# Editing a nanobody against a glyoxalase-related protein

The target is a glyoxalase-related protein domain-containing protein from Enterobacteriaceae.

Target sequence: MSKELLMERISRFDLQDQGVEILLALDGFIVNEPLNVRQLKMHAKLMKNTLSTKGIVVKTTQSQELVALFHGFKDWRNAVDQLGSSES

Starting nanobody sequence (numbered sequentially, as is the target): QLQLVESGGGLVQAGGSMRLSCAASGTSFLVGMGWHRQAPGKQRELVARILFGKPTYDDSVKGRFTISRDNTKNTVYLQMNSLKVEDTAVYYCAALEFTLPRGLGTASTYWGQGTQVTVSS

Predicted starting complex, target first:
């Protein structure tokens, strides 16, 4: 996980006031290895739904980016490229 | 344990300037750092903070105080200009740490010991 990049992206999305809740939602799901794109999409959906129950709205594209950073990728495109390459 | 080391403070004339510093020691994920103050007979109140890289200021200090953070040193600074007698208080550094145990993340606030700032007319 790139902590600095994750913090920067939360700020870029203007989600800093919900930043602790977002980190808690990201950390609240265990994703088994080896990673694949389907697992990352599931993690993004689960964290988005968790935040929604707390009245915090995060777009699907934002949730996917945050999940990619949480798992140590540079961004969502980087995650899809790296994991899609190993699957193909 | 996270430790906060404050420096700065002291006596200054009204209209003058002063800079406070606070360094966090140890390995930590600091999502926020900032300053609070407590004047005699009053409750501790927020002065300024940086949370996820975004600064926020109390209205009474906007335009006069500037908060900044050196991420490479985990150090936060408060530049105080155009000081008023009303700014007299004990100033406390605060840091917000997010701990990432898998599935059990927590957020904790740590406080410095405080430094006296006295503004004389």
């Amino acid at each position: 996980m790139s902590k600095e990049l994750l913090m920067e992206r939360i700020s870029r999305f203007d989600l800093q006031d919900q930043g602790v809740e977002i980190l808690l939602a990201l950390d609240g799901f265990i994703v088994n290895e080896p990673l694949n794109v389907r697992q990352l999409k599931m993690h993004a959906k689960l964290m988005k739904n968790t935040l929604s129950t707390k009245g915090i709205v995060v777009k699907t594209t934002q949730s996917q980016e945050l999940v990619a950073l949480f798992h140590g990728f540079k961004d969502w495109r980087n995650a899809v490229d790296q994991l899609g390459s190993s699957e193909s | 344990q996270l430790q906060l080391v404050e420096s700065g403070g002291g006596l200054v004339q009204a209209g003058g300037s002063m800079r406070l510093s606070c360094a966090a020691s140890g390995t930590s994920f600091l999502v926020g750092m900032g300053w609070h103050r407590q004047a005699p007979g009053k409750q501790r109140e927020l002065v300024a903070r940086i949370l996820f890289g975004k600064p926020t200021y109390d209205d009474s200090v906007k335009g006069r105080f500037t908060i900044s953070r050196d991420n490479t040193k985990n150090t936060v600074y408060l530049q105080m200009n155009s000081l008023k007698v009303e700014d007299t208080a004990v100033y406390y550094c605060a840091a917000l740490e997010f701990t990432l145990p898998r599935g059990l993340g927590t957020a904790s606030t740590y406080w410095g010991q405080g430094t006296q700032v006295t503004v004389s007319s």

All structures and outcomes here are computed predictions, plausible but not checked by experiment.

## Trial 1: F29D and L96M

What do F29D and L96M do to complex formation? They are predicted to disfavor it, so the starting design remains the running best.

The binder's Phe29, in the CDR1 loop, rests against target Lys3, Met7 and Leu23, while Leu96 in CDR3 grazes target Val20. The variant has no reliable bound pose. A charged aspartate probably suits that largely greasy patch poorly, though either edit could be responsible.

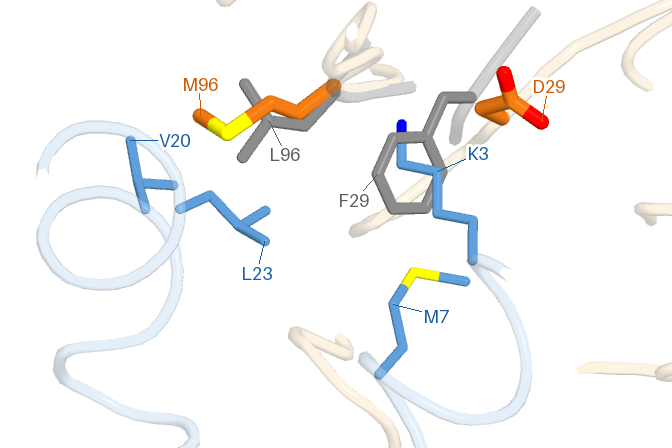
F29D and L96M near target Lys3, Met7, Val20 and Leu23, with old side chains gray, new ones orange and target residues blue. The close-ups each come from a single predicted structure, whose polar contacts are dashed; the text counts only contacts that most of the models share.

## Trial 2: F52Y and A107I

In what direction, if any, do F52Y and A107I move binding? Downward, by prediction, and neither is kept.

The binder's Phe52, in CDR2, nestles among target Met7, Ile10, Gln16, Gly19 and Leu23, and its backbone hydrogen-bonds to Ser11. Binder Ala107, in CDR3, just reaches target Val20. The variant cannot be placed with confidence. Both edits add bulk, so crowding at either site is possible.

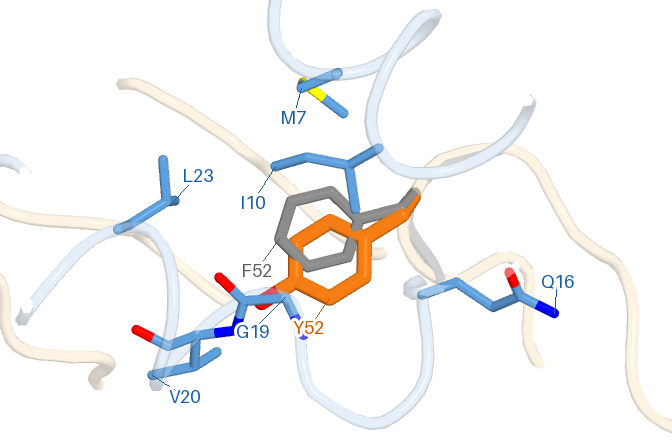
F52Y, laid onto the earlier design's pose, among target Met7, Ile10, Gln16, Gly19 and Leu23.

## Trial 3: F52Q and L104V

Are F52Q and L104V likely to reinforce the interaction? No, they are expected to undermine it, and both are dropped.

Glutamine replaces the binder's well-packed Phe52 ring with a polar amide. Binder Leu104, in CDR3, bonds to target Asp27 through its backbone, which valine could in principle also do. No dependable pose emerges to show which contacts survive.

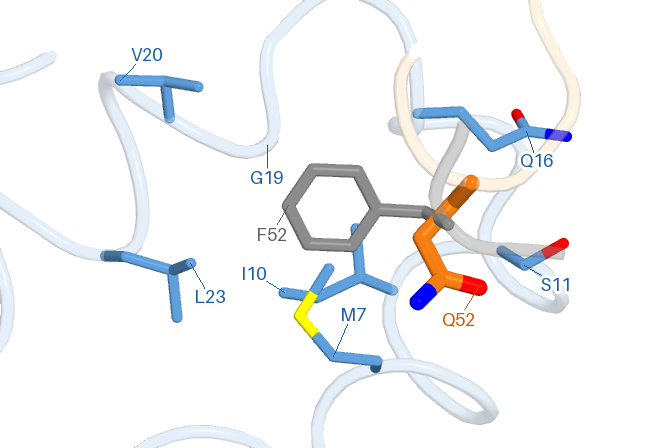
F52Q beside target Met7, Ile10, Ser11, Gln16 and Leu23.

## Trial 4: L100V

How does L100V affect complex formation? It is predicted to make little difference, and the running best stands.

The binder's Leu100, in CDR3, leans on target Met1 and Asp27, whereas the shorter valine only brushes Asp27. That packing appears to contribute little in this design.

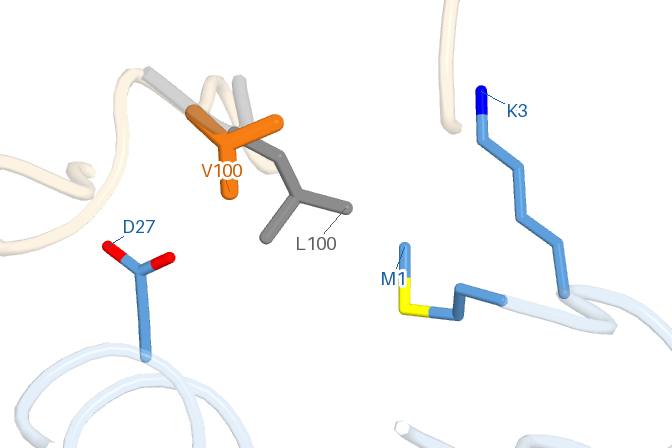
L100V next to target Met1, Lys3 and Asp27.

## Trial 5: L96F

Which way, if any, does L96F shift binding? Predicted binding goes down, so leucine stays.

The binder's Leu96 makes only glancing contact with target Val20, yet phenylalanine leaves the complex without a convincing pose. So slight a contact does not explain the loss, although a bulky ring at the base of CDR3 might disturb the loop.

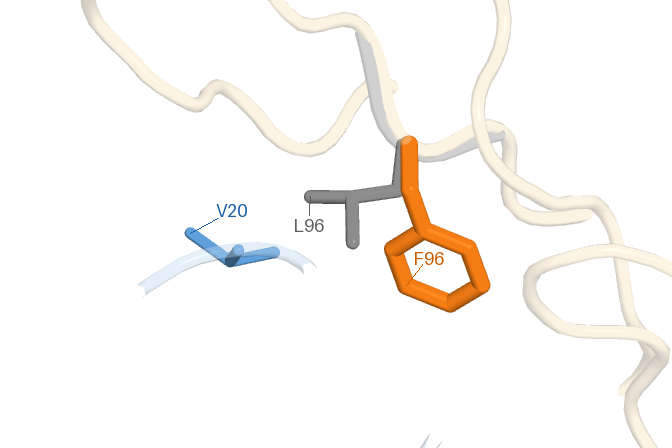
L96F near target Val20.

## Trial 6: F52Q

Does F52Q alone strengthen the interaction? No, it is predicted to weaken it, and the edit is discarded.

As in trial 3, the pose becomes uncertain, but this time a single edit is responsible. The target surface around Met7, Ile10 and Leu23 seems to prefer the binder's flat, nonpolar ring to a flexible amide that is costly to remove from water.

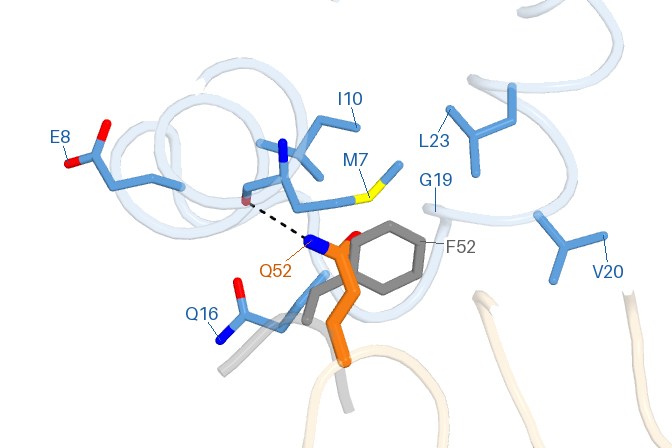
F52Q among target Met7, Glu8, Ile10, Gln16 and Leu23.

## Trial 7: K54N

What does K54N mean for complex formation? The prediction is essentially unchanged, and lysine is retained.

The binder's Lys54, in CDR2, lies against target Gln16, and asparagine does the same. This contact apparently needs neither a long side chain nor a positive charge.

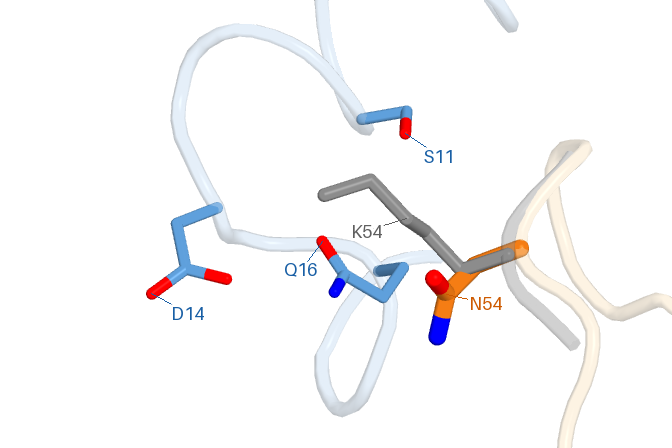
K54N with target Ser11, Asp14 and Gln16.

## Trial 8: F29W and R102Q

Where do F29W and R102Q take binding? Sharply upward, according to the prediction, and this variant becomes the running best.

The binder's Trp29 keeps the contacts with target Lys3, Met7 and Leu23 and also reaches Met1. In CDR3, binder Gln102 skims target Asp27 just as arginine does. Elsewhere, binder Lys54 gains a salt bridge to target Asp14. A broader ring covering more nonpolar surface is an appealing explanation, but the edits arrive together and neither can claim the gain alone.

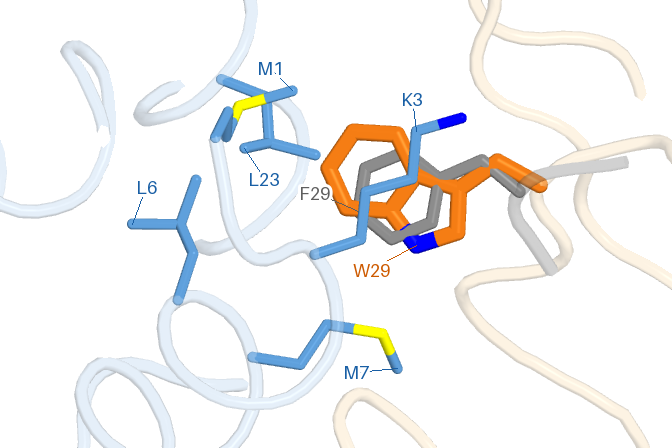
F29W against target Met1, Lys3, Leu6, Met7 and Leu23.

## Trial 9: W29D

Is W29D likely to reinforce the interaction? No, it is predicted to undermine it severely, and tryptophan stays.

The binder gives up the ring that spans target Met1, Lys3, Met7 and Leu23, and no trustworthy pose remains. Aspartate might look like a partner for the target's Lys3, but this result suggests that covering nonpolar surface matters much more here than matching a charge.

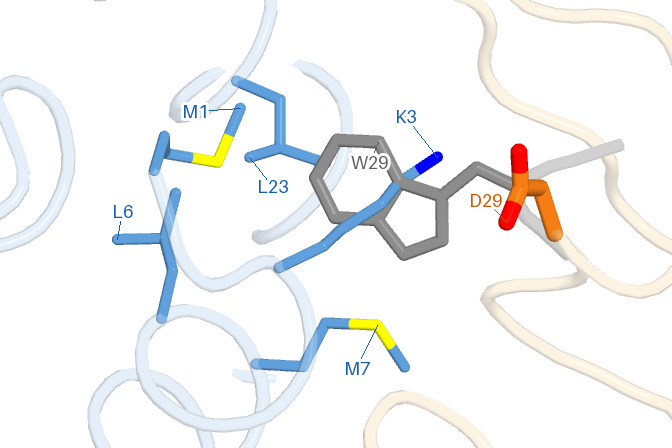
W29D beside target Met1, Lys3, Leu6, Met7 and Leu23.

## Trial 10: W29Y and F52M

What happens to complex formation with W29Y and F52M? It is predicted to be strongly disfavored, and neither edit is carried forward.

The binder's Trp29 and Phe52 both press on target Met7 and Leu23. With a smaller ring at one position and a flexible chain at the other, the bound arrangement is unresolved. Shape may matter as well as greasiness, though the two effects cannot be separated.

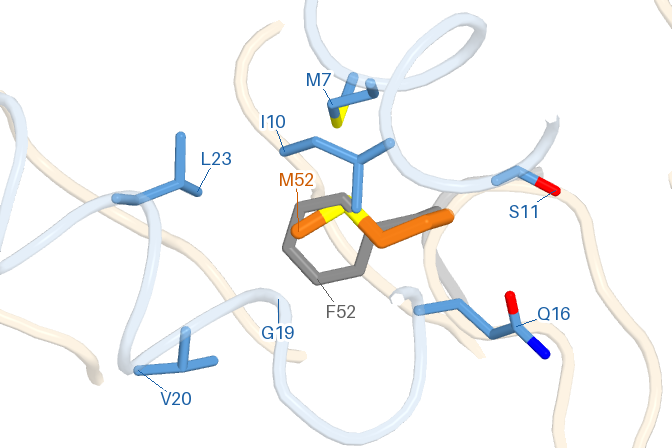
F52M among target Met7, Ile10, Gln16, Val20 and Leu23.

## Trial 11: L51N and K54N

In what direction, if any, do L51N and K54N move binding? Downward in the model, leaving the running best as it is.

In CDR2, the binder's Leu51 lightly touches target Gln16 and Asp17, while Asn51 grazes only Gln16. Binder Asn54 still meets Gln16 but cannot form the salt bridge to target Asp14, and binder Phe52 loses its contact with target Val20. K54N is neutral in trial 7, where there is no bridge to lose, so the cost here could come from that bridge, from L51N or from both.

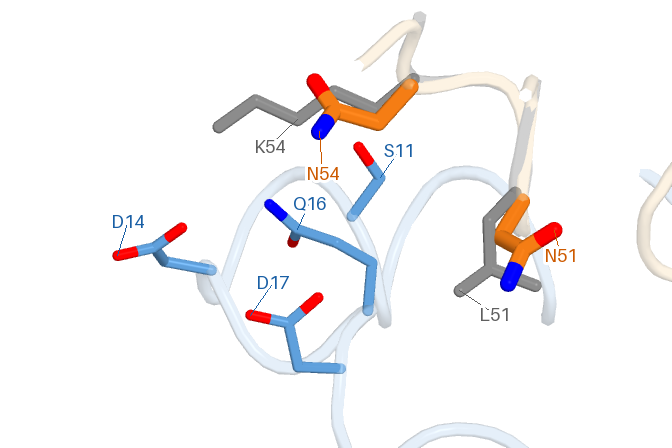
L51N and K54N near target Ser11, Asp14, Gln16 and Asp17.

## Trial 12: F52Y and G103P

Do F52Y and G103P firm up the interaction? No, they are expected to weaken it greatly, and both are set aside.

The binder's Gly103, in CDR3, hydrogen-bonds through its backbone to target Asp27. Proline has no backbone amide hydrogen to donate and restricts the loop's shape, while tyrosine brings a hydroxyl into the mostly nonpolar surroundings of binder Phe52. Either could explain why the variant finds no clear pose.

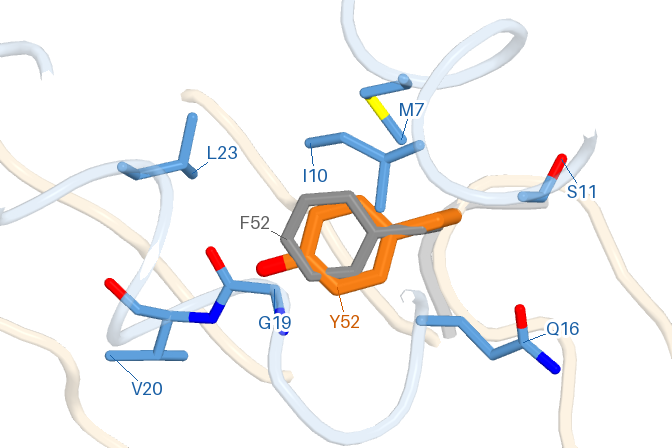
F52Y with target Met7, Ile10, Gly19, Val20 and Leu23.

## Trial 13: P101L

How does P101L affect complex formation? It is predicted to favor it strongly, and the edit joins F29W and R102Q in the running best.

The binder's Pro101, in CDR3, has no lasting contact with the target, whereas Leu101 makes a backbone hydrogen bond to target Asp27. The backbone of binder Gln102 now bonds to Asp27 too, while binder Phe98 gains contact with target Val20 and binder Leu100 with target Phe70. The benefit may owe less to leucine's side chain than to removing proline, which frees a backbone amide and could let the loop settle around the aspartate.

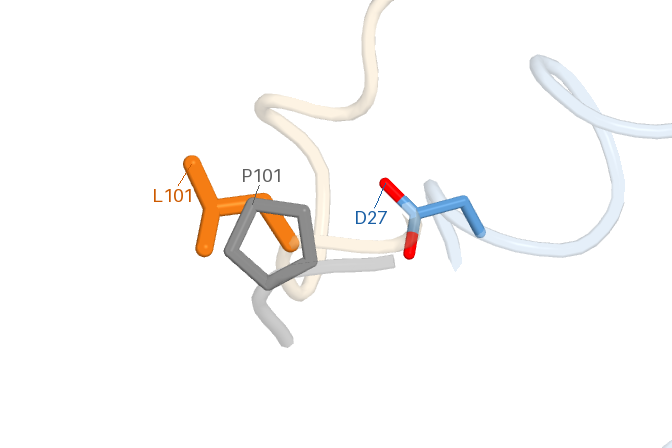
P101L beside target Asp27.

## Trial 14: A107F

Which way, if any, does A107F move binding? Predicted binding falls steeply, so alanine stays.

In the running best, binder Ala107 sits against target Val20. Phenylalanine extends that contact to Leu23 and Leu24, and binder Lys54 gains a salt bridge to target Asp17, but binder Phe98 loses touch with Val20. The new ring may compete with Phe98 for the same surface. The contacts alone do not account for so large a drop.

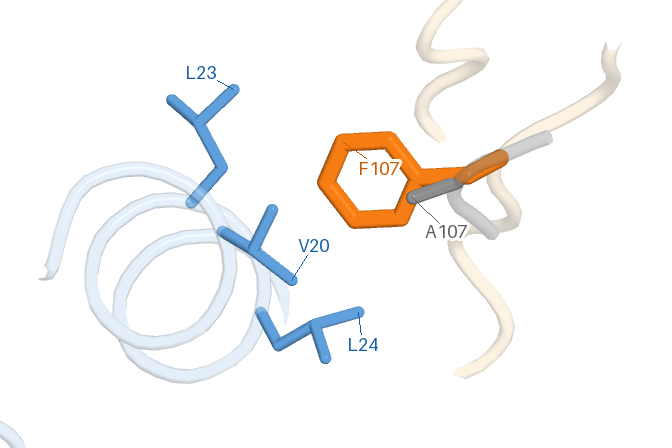
A107F against target Val20, Leu23 and Leu24.

## Trial 15: V31E and F52M

Are V31E and F52M likely to reinforce the interaction? No, the modeled interaction is much weaker, and neither is kept.

The binder's Val31, in CDR1, rests on target Met7, which binder Phe52 also touches. The variant has no credible pose. Putting a charge beside that methionine and removing the neighboring ring could each spoil the nonpolar packing.

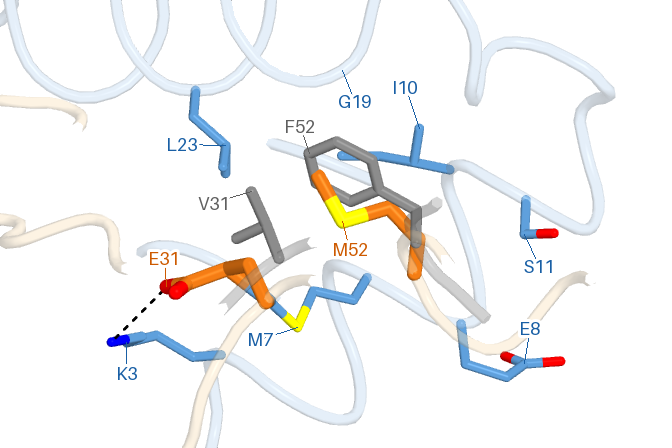
V31E and F52M near target Lys3, Met7, Glu8, Ile10 and Leu23.

## Trial 16: W29F and F52Y

What do W29F and F52Y do to complex formation? They are predicted to disfavor it heavily, and the running best holds.

The binder's Phe29 keeps tryptophan's contacts with target Lys3, Met7 and Leu23 and also touches Met1. Binder Tyr52 preserves the ring's packing and gains hydrogen bonds to the backbone of target Gly19 and Val20, but the bond to Ser11 disappears. Binder Phe98 also loses target Val20. The smaller ring or the cost of burying a hydroxyl may outweigh the new bonds.

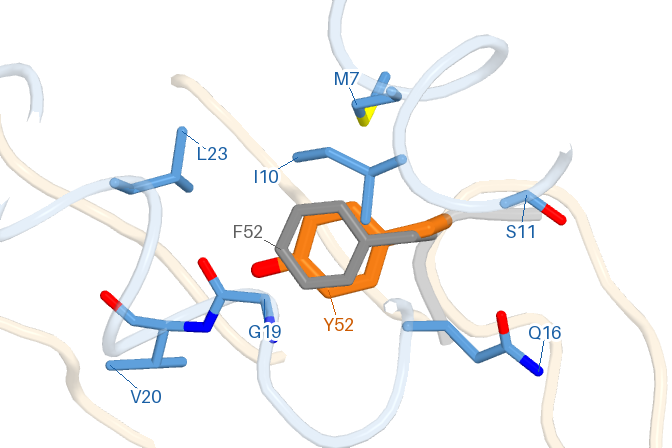
F52Y among target Met7, Ser11, Gly19, Val20 and Leu23.

## Trial 17: L100R and Q102K

Where do L100R and Q102K take binding? Downward, by prediction, so both are left behind.

The binder's Arg100 retains leucine's contacts with target Met1, Asp27 and Phe70 and adds a salt bridge to Asp27. Binder Lys102, however, loses the backbone bond to Asp27 and only skims that residue and target Ile30. Binder Phe98 again parts from target Val20. Added positive charge apparently fails to compensate for a less well-seated loop.

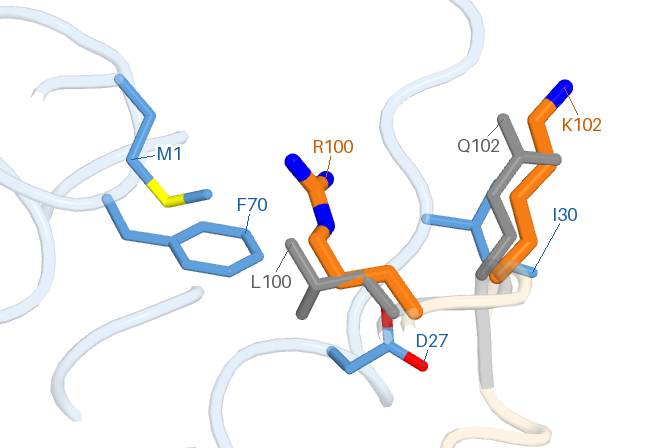
L100R and Q102K with target Met1, Asp27, Ile30 and Phe70.

## Trial 18: L104Q

Does L104Q strengthen the interaction? No, it is expected to leave it much as it is, and leucine is retained.

The binder's Leu104 and its glutamine replacement both hydrogen-bond to target Asp27 through the backbone, which probably explains why the swap matters so little.

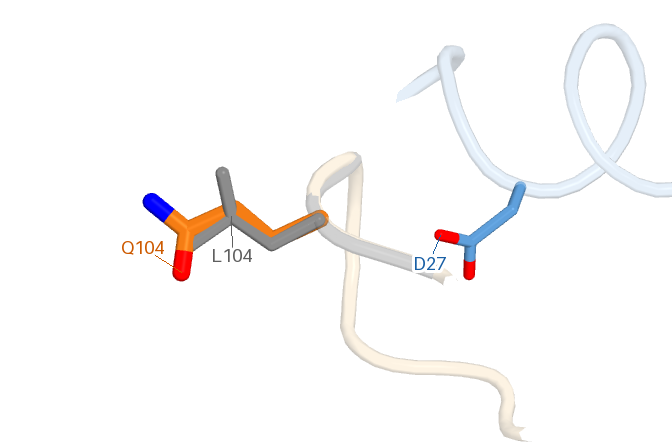
L104Q next to target Asp27.

## The final design

The best design overall comes from trial 13. It carries F29W, P101L and R102Q, has a confidently modeled interface and is predicted to bind far better than the start.

Final sequence: QLQLVESGGGLVQAGGSMRLSCAASGTSWLVGMGWHRQAPGKQRELVARILFGKPTYDDSVKGRFTISRDNTKNTVYLQMNSLKVEDTAVYYCAALEFTLLQGLGTASTYWGQGTQVTVSS

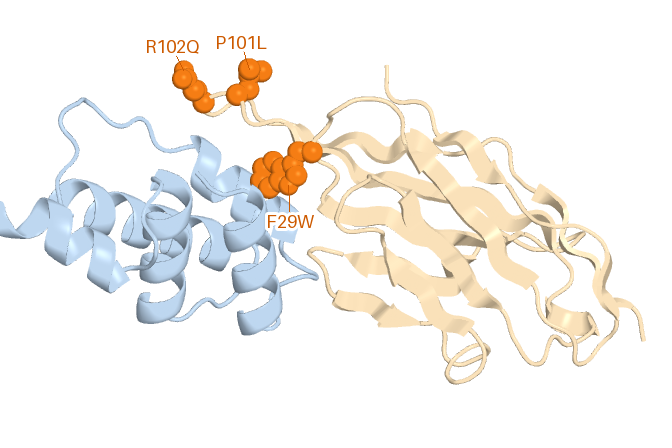
The whole final complex, with the target pale blue, the binder pale orange and the side chains changed by F29W, P101L and R102Q as orange spheres.

## What this target wants from a binder

The predictions favor aromatic rings over the target's helical surface around Met7 and Leu23. The best combination has tryptophan at binder position 29 and phenylalanine at 52, with nonpolar Val31 alongside. Aspartate at 29 and glutamine at 52 each lower predicted binding on their own. Tyrosine and methionine at 52 appear only in losing variants, though always with a second edit.

Beside that patch, binder Phe98 covers target Val20, Leu23 and Leu24. The predictions favor keeping a small alanine at binder position 107 and leucine at 96, and avoiding phenylalanine at either.

Around target Asp27, they favor hydrogen bonds from the backbone of binder residues 101 to 105. That argues for keeping proline out of this stretch, and the paired positive charges tried at 100 and 102 are no substitute. There is some freedom in the binder's side chains: valine at 100 and asparagine at 54 are each tolerated in the starting design, as is glutamine at 104 in the final one.